# Designing a minibinder for transcription elongation factor GreAB

The target is transcription elongation factor GreAB from an unclassified Rhizobium.

Target sequence: MSREYFSQLTTKDVFILTTILERYDNQADAFATLLREKLNHATVYFRDDIPGDVVTLNSRVTYRLNGQIKGPHLVVQCQGEDLPDYALSIHTLCGLSLLGLAEGEKTAIEDNGKRQTIFIEAVEFQPEANLRLREQDAAFSRTQRQAVDPSPQVLKFQPKQKPAIARRPDDDDPGPFAA

Starting binder: QKYYYIDAKKLFKKLLKPIYKRIKRKYKKNNKEFLEKAKKVKYLFENGADDRKIFKILKRLFRALD

Predicted starting complex, target first:
């Protein structure tokens, strides 16, 4: 029940992870263990509801590995072929470990008996947050055209959103479920 | 044989929670069909239905509510 194992996953990412887990049938290696841990401790959001500081698939992330700055890396679903140096696959222990963590959170993995500490330095780009920003800008532009002549406005992509860090993943209505 | 890769009971509860929240928030007047599907998942889960069948229904429900 440590907060270090807490994760925040989109619905899309949950179903991708469950599909991957089916391939790891009867395996107890470090990757399969981490995969189960992420799913069992996840708070699940629809994509448009996930806090913008959470690592999701296709996020670009700067992180620390044993204190050493790494990235920015693009967290991808692709499996270990000749990926570019900037890509980090969720099929690797490191890539999977980042998924579902927020800026300022840390975790530890054990790879070949060697403990590695991971800390999320910055989510430079999150697709879900970027889509929300684009939708806000589009709605604003429609209102401006209908009310007054449009003003020139250069819309920017700002993947970093610090206010989302203060958002707890489990601030929902729990709803009573009959057990 | 007993190497469950996830705690399916725990995961289903985690998936149902945002479903009910989305139904209440987004489909206040026209929520009957979605609510019946969510109740069906709960019923299947409580009666030991196959996890694969439950995940399939959940995936379709999430897509429809997204």
């Amino acid at each position: 029940m440590s907060r270090e194992y807490f994760s925040q996953l989109t619905t899309k990412d949950v179903f991708i992870l469950t599909t991957i887990l089916e391939r790891y049938d009867n395996q107890a290696d470090a990757f399969a263990t981490l995969l189960r841990e992420k799913l069992n401790h996840a708070t699940v959001y629809f994509r448009d509801d996930i806090p913008g500081d959470v690592v999701t698939l296709n996020s670009r992330v700067t992180y620390r590995l044993n204190g050493q700055i790494k990235g920015p890396h693009l967290v991808v679903q692709c499996q270990g072929e000749d990926l570019p140096d900037y890509a980090l696959s969720i099929h690797t222990l490191c890539g999977l470990s980042l998924l579902g963590l927020a800026e300022g959170e840390k975790t530890a993995i054990e790879d070949n008996g060697k403990r590695q500490t991971i800390f999320i330095e910055a989510v430079e780009f999150q697709p879900e947050a970027n889509l929300r920003l684009r939708e806000q800008d589009a709605a604003f532009s429609r209102t401006q055209r209908q009310a007054v002549d449009p003003s020139p406005q250069v819309l920017k992509f700002q993947p970093k959103q610090k206010p989302a860090i203060a958002r707890r993943p489990d601030d929902d209505d729990p709803g009573p479920f009959a057990a | 044989q007993k190497y469950y890769y996830i705690d399916a009971k725990k995961l289903f509860k985690k998936l149902l929670k945002p479903i009910y929240k989305r139904i209440k928030r987004k489909y206040k007047k026209n929520n009957k069909e979605f609510l019946e599907k969510a109740k069906k998942v709960k019923y299947l889960f409580e009666n030991g239905a196959d996890d694969r069948k439950i995940f399939k229904i959940l995936k379709r429900l999430f897509r429809a509510l997204d």

All structures and outcomes here are computed rather than measured, so real binding may differ.

## The binder's helices and N-terminal loop

Trial 1. What happens when the starting binder gets two swaps, R to Q at position 22 in helix 1 and F to Y at position 55 in helix 3?

Result: Predicted affinity falls. The pair removes a positive charge and adds a hydroxyl, but neither design can be placed reliably on the target, so contacts offer no explanation. The starting binder stays.

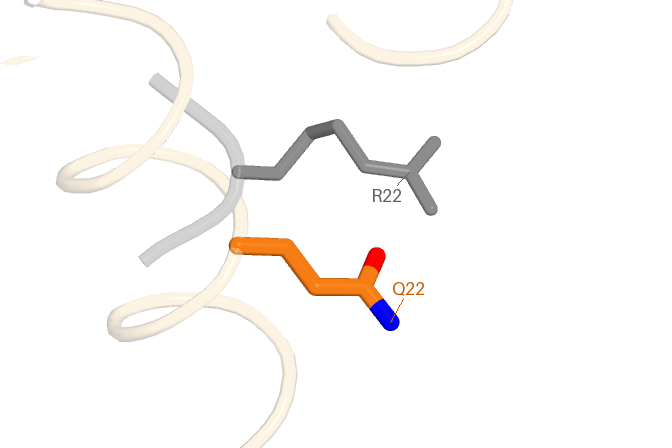
R to Q at position 22, with the old binder overlaid on the new pose, the old side chain gray and the new one orange; target residues, blue in close-ups, are too distant to appear. Only one of the repeated predictions is pictured each time, with dashes for its possible hydrogen bonds; only those that persist from model to model count as bonds in the text.

Trial 2. How does the binder fare with Y to H at position 5, in its N-terminal loop, and E to P at position 46, in helix 2?

Result: Computed binding goes down, and both swaps are dropped. The placement remains uncertain. Proline lacks the backbone NH that a helix uses for hydrogen bonding and may disturb helix 2, though the swaps cannot be judged separately.

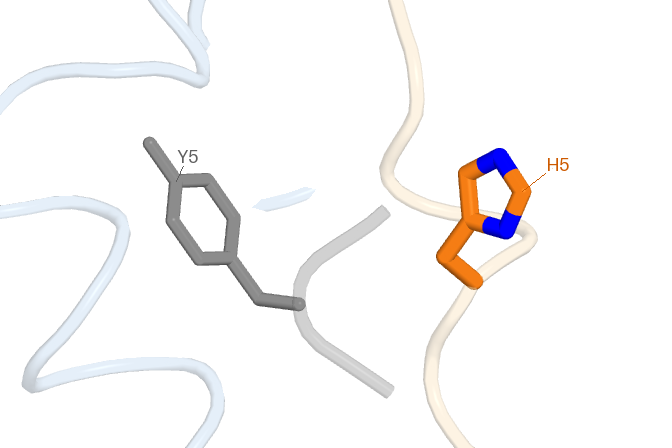
Y to H at position 5, with the old binder overlaid on the new pose and no target residue near enough to draw.

Trial 3. What about K to N at position 2, in the same loop, with P to A at position 18, in helix 1?

Result: The pair is predicted to boost binding, and both swaps enter the best design so far. The binder now has a defined placement, with its A18 grazing the target's V44 and F46 and its N2 making no lasting contact. Replacing proline with helix-friendly alanine may steady helix 1, but neither swap is tested alone.

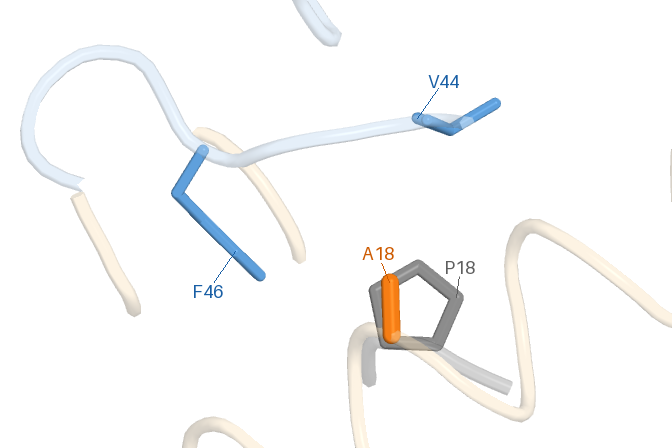
P to A at position 18, beside the target's V44 and F46.

## Helix 1 and the ends of the binder

Trial 4. What follows from K to V at position 13 and L to Y at position 15, both in helix 1?

Result: The modelled interaction gets weaker than in the best design so far. Beforehand, the binder's K13 rests against the target's F177 and its L15 against the target's V44. Afterwards the placement is uncertain. Tyrosine may be too bulky here, or valine may suit the helix poorly. Neither swap is kept.

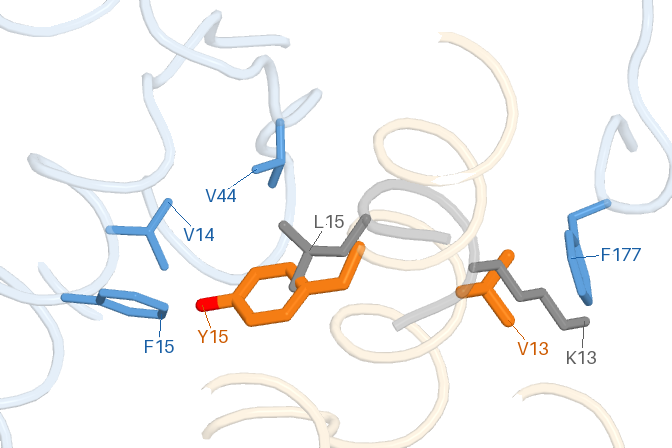
L to Y at position 15 and K to V at position 13, with the target's V14, F15, V44 and F177.

Trial 5. What does D to W at position 66, the binder's C-terminus, do?

Result: Predicted affinity is lower, so aspartate stays. The binder's D66 only brushes the target's F46 and R47, yet with tryptophan no dependable placement emerges. A small acidic residue may suit the neighborhood of that arginine better than a large hydrophobic one, although no salt bridge is seen.

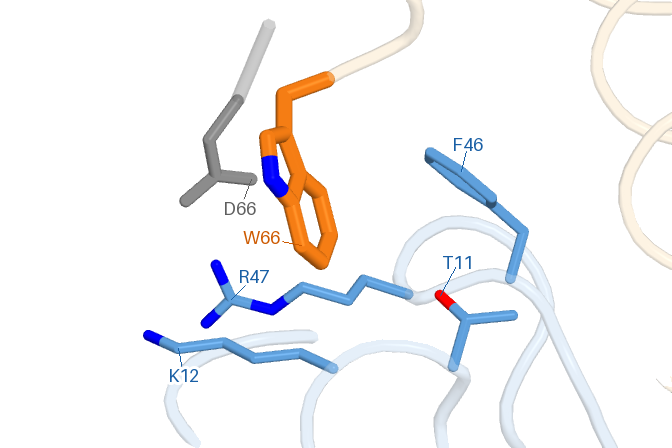
D to W at position 66, near the target's T11, K12, F46 and R47.

Trial 6. How do I to Y at position 6, in the N-terminal loop, and R to I at position 22, in helix 1, affect the design?

Result: Computed binding drops sharply, and both swaps are discarded. In the best design so far, the binder's I6 lies against the target's R36 and L39, while its R22 leans on the target's F46 and forms salt bridges with D48 and D49. The variant has no reliable placement. Isoleucine cannot pair with those acids, and tyrosine may crowd the loop's site, so either could contribute.

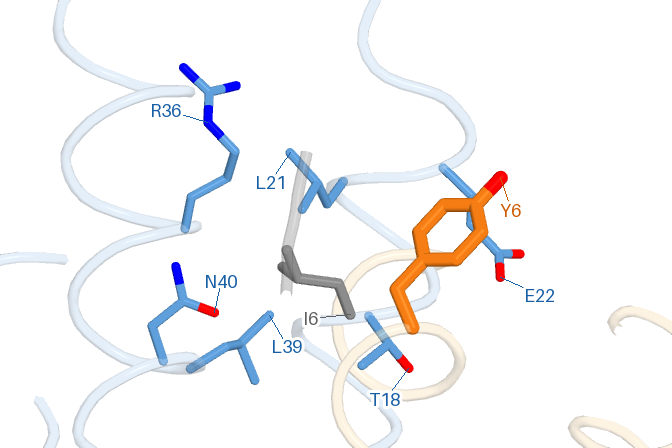
I to Y at position 6, overlaid on the earlier pose with the target's T18, L21, E22, R36, L39 and N40.

Trial 7. What comes of L to V at position 16, in helix 1, plus D to L at position 66?

Result: These swaps are predicted to diminish binding and are left behind. The binder's L16 packs against the target's F177, and its D66 lightly meets the target's F46 and R47. With the swaps, the placement becomes doubtful. Both hydrophobic replacements at position 66 fit a preference for aspartate, but here valine's shorter reach could equally be responsible.

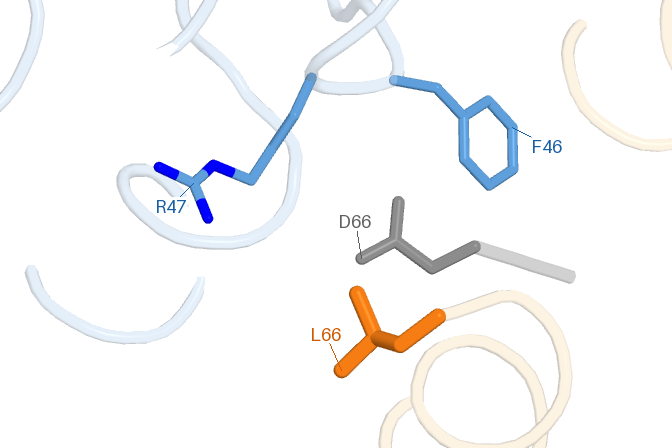
D to L at position 66, overlaid on the earlier pose beside the target's F46 and R47.

## The target's C-terminal tail and helical face

Trial 8. What is the effect of K to E at position 21, in helix 1, with E to D at position 46, in helix 2?

Result: Predicted affinity is about the same, and the best design so far stands. Binder position 21 has no persistent contact with either charge. Shortening the binder's E46 removes a faint touch on the target's F177, and the pose shifts. Neither position appears to contribute much.

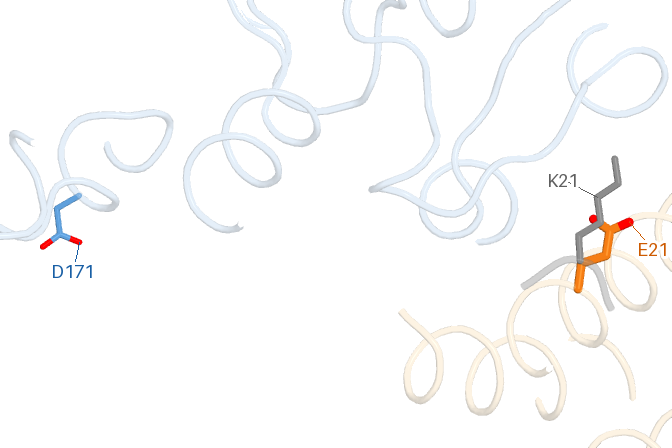
K to E at position 21, with the target's D171.

Trial 9. How does the design respond to F to Q at position 45, in helix 2, and L to K at position 58, in helix 3?

Result: The modelled interaction weakens, so neither swap is retained. The binder's F45 sits against the target's F177 and its L58 skims the target's F15, whereas the variant cannot be placed with confidence. Polar side chains are probably poor partners for these rings, and they might also loosen the binder's own core.

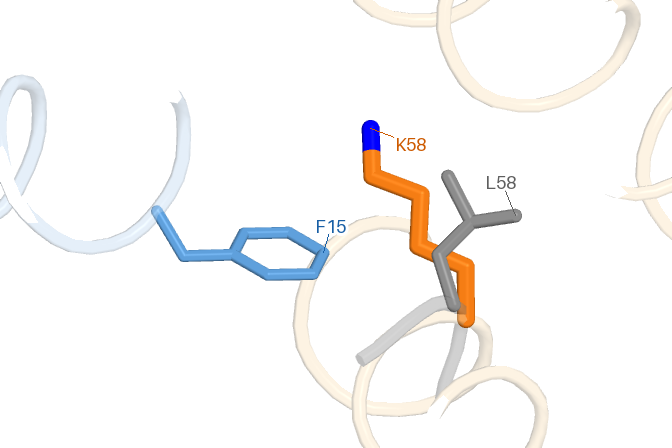
L to K at position 58, next to the target's F15.

Trial 10. What happens with I to L at position 6 alone?

Result: Predicted affinity rises, and this becomes the best design so far. The pose shifts, and where the binder's I6 meets the target's R36 and L39, L6 nestles against the target's L21 and L39. Leucine is the same size as isoleucine but branches farther from the backbone, which may fit this hydrophobic patch better.

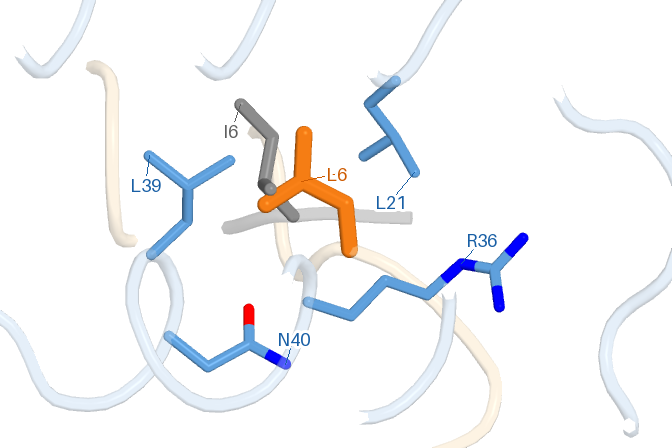
I to L at position 6, among the target's L21, R36, L39 and N40.

## Around the target's F15

Trial 11. What do Y to R at position 43, in helix 2, and L to F at position 58, in helix 3, do together?

Result: Computed binding goes up, and both swaps are carried forward. Binder position 43 makes no sustained contact either way. The binder's L58, by now packed against the target's F15, gives way to a phenylalanine that only grazes it, while the binder's A18 settles onto the target's V44. Contacts at the swapped positions do not explain the gain, which may be indirect.

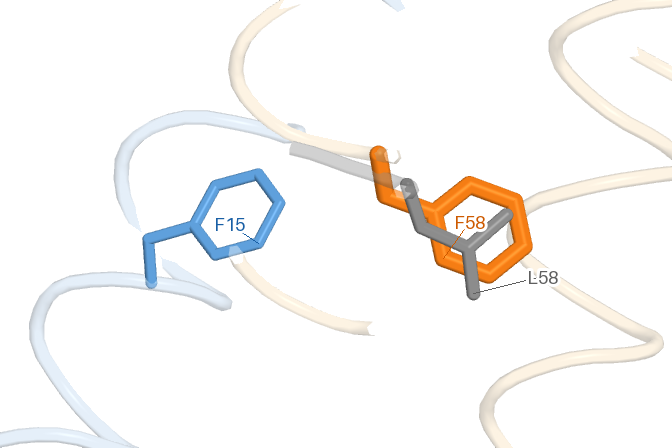
L to F at position 58, beside the target's F15.

Trial 12. What about F to Y at position 45, in helix 2, with F to I at position 62, in helix 3?

Result: The modelled interaction gets much stronger, giving a new best design so far. Binder position 45 now has no regular target contact with either ring, and I62 meets the same target residues as F62: T11, F15 and F46. Elsewhere, the binder's A18 and I19 gain packing against the target's F46, while its L15 leaves the target's V44. The smaller isoleucine may let helix 1 close in on that ring, though the credit belongs to the pair.

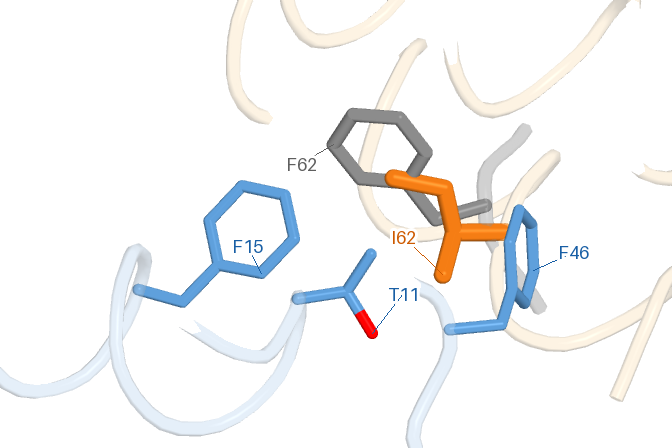
F to I at position 62, with the target's T11, F15 and F46.

Trial 13. What does F to Y at position 55 do on its own?

Result: Computed binding holds about level, and phenylalanine stays. Either ring lies against the target's F15 and T18. The shared aromatic surface probably does the work, with the hydroxyl tolerated but adding little.

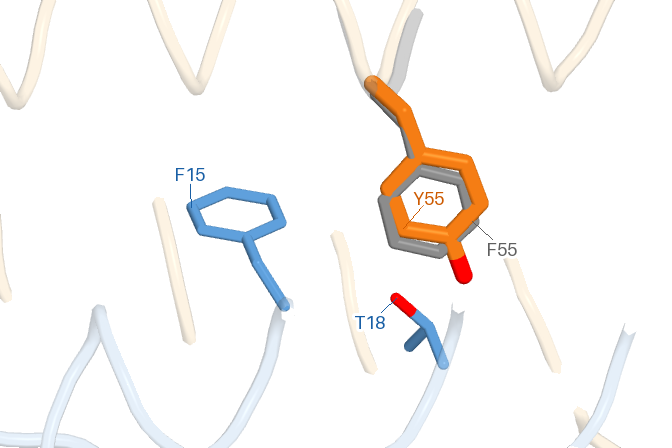
F to Y at position 55, against the target's F15 and T18.

## Charged positions and helix 3

Trial 14. What does R to Q at position 22 do on its own?

Result: Predicted affinity falls steeply, so arginine is kept. The binder's R22 packs against the target's F46 and pairs with its D48 and D49, and with glutamine the placement is no longer reliable. Glutamine can form hydrogen bonds but is shorter and uncharged. The loss suggests that a long, positive side chain matters here, which also fits trials 1 and 6, where this arginine is replaced.

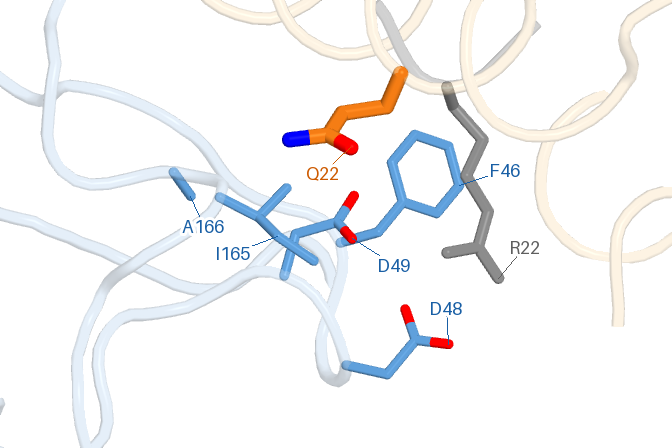
R to Q at position 22, overlaid on the earlier pose with the target's F46, D48, D49, I165 and A166.

Trial 15. How does E to K at position 46, in helix 2, affect the binder?

Result: The modelled interaction is essentially unchanged, and the swap is not adopted. Neither side chain keeps contact with the target, which probably explains why reversing this charge matters so little.

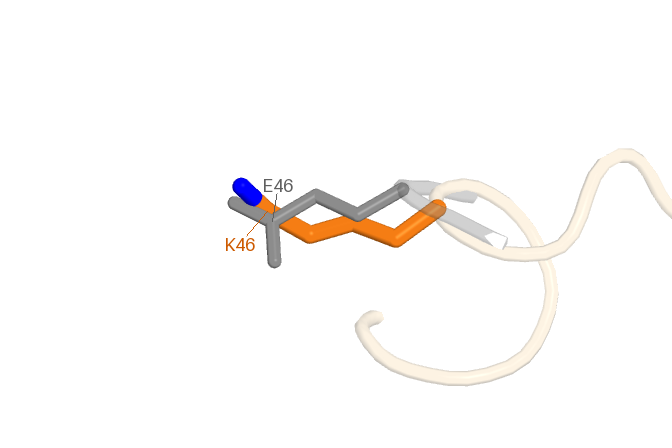
E to K at position 46, with no target residue near enough to draw.

Trial 16. What happens when E to K at position 46 is combined with F to Y at position 55?

Result: Predicted affinity stays much the same, and neither swap is taken up. The pose shifts, but the binder's K46 still makes no stable contact, and its Y55 keeps phenylalanine's packing against the target's F15 and T18.

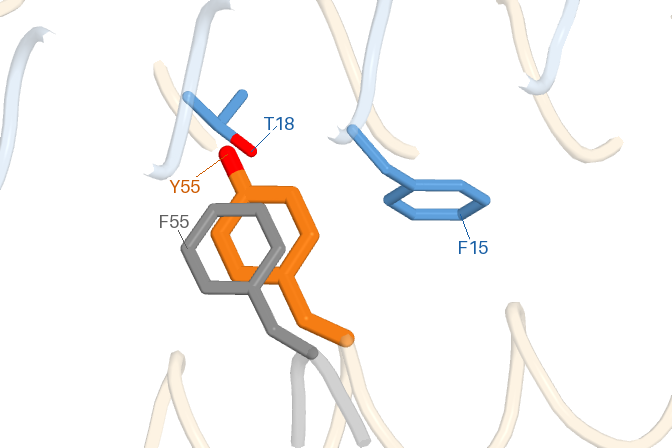
F to Y at position 55 in the combined variant, with the target's F15 and T18.

## The whole interface

The overall best is the design from trial 12, with a confidently modelled interface and far higher predicted affinity than the start. It carries K to N at position 2, I to L at 6, P to A at 18, Y to R at 43, F to Y at 45, L to F at 58 and F to I at 62.

Final binder: QNYYYLDAKKLFKKLLKAIYKRIKRKYKKNNKEFLEKAKKVKRLYENGADDRKIFKIFKRLIRALD

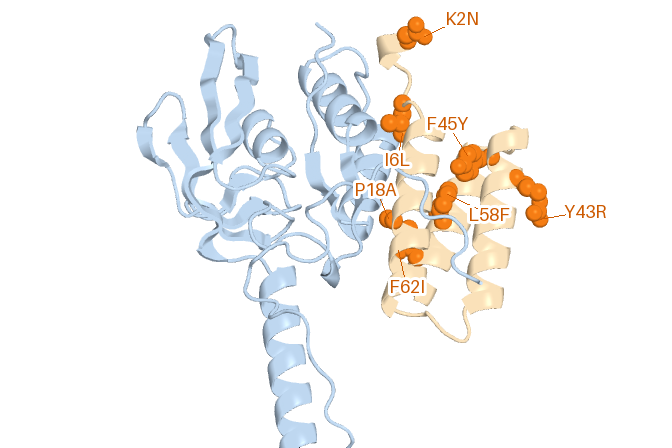
The final complex, with the target pale blue, the binder pale orange and side chains that differ from the start as orange spheres.

The predictions favor hydrophobic cover for the target's F15 and F46. The binder's L15, F55, I62 and K59 lie against the first ring, and its A18, I19, R22, I62 and L65 against the second. Binder position 55 accepts either phenylalanine or tyrosine, while alanine at 18 and isoleucine at 62 are favored as parts of paired swaps.

Positive side chains meet the acids nearby. The binder's R22 pairs with the target's D48 and D49 and has the clearest support from a single swap. The binder's K26 also reaches the target's D48, and its R52 the target's E22, though neither is varied.

Toward the N-terminus, the predictions favor leucine at binder position 6, against the target's L21 and L39. The binder's Y3 and Y4 rest on the target's A28, and hydrogen bonds involving backbone link the binder's Y3, D7, K10 and K14 to the target's R36, N40 and A42.

The predictions argue against removing the arginine at binder position 22 or putting tryptophan at 66. More tentatively, since these come in pairs, they disfavor tyrosine at 6 or 15, valine at 13 or 16, glutamine at 45, lysine at 58 and proline within helix 2.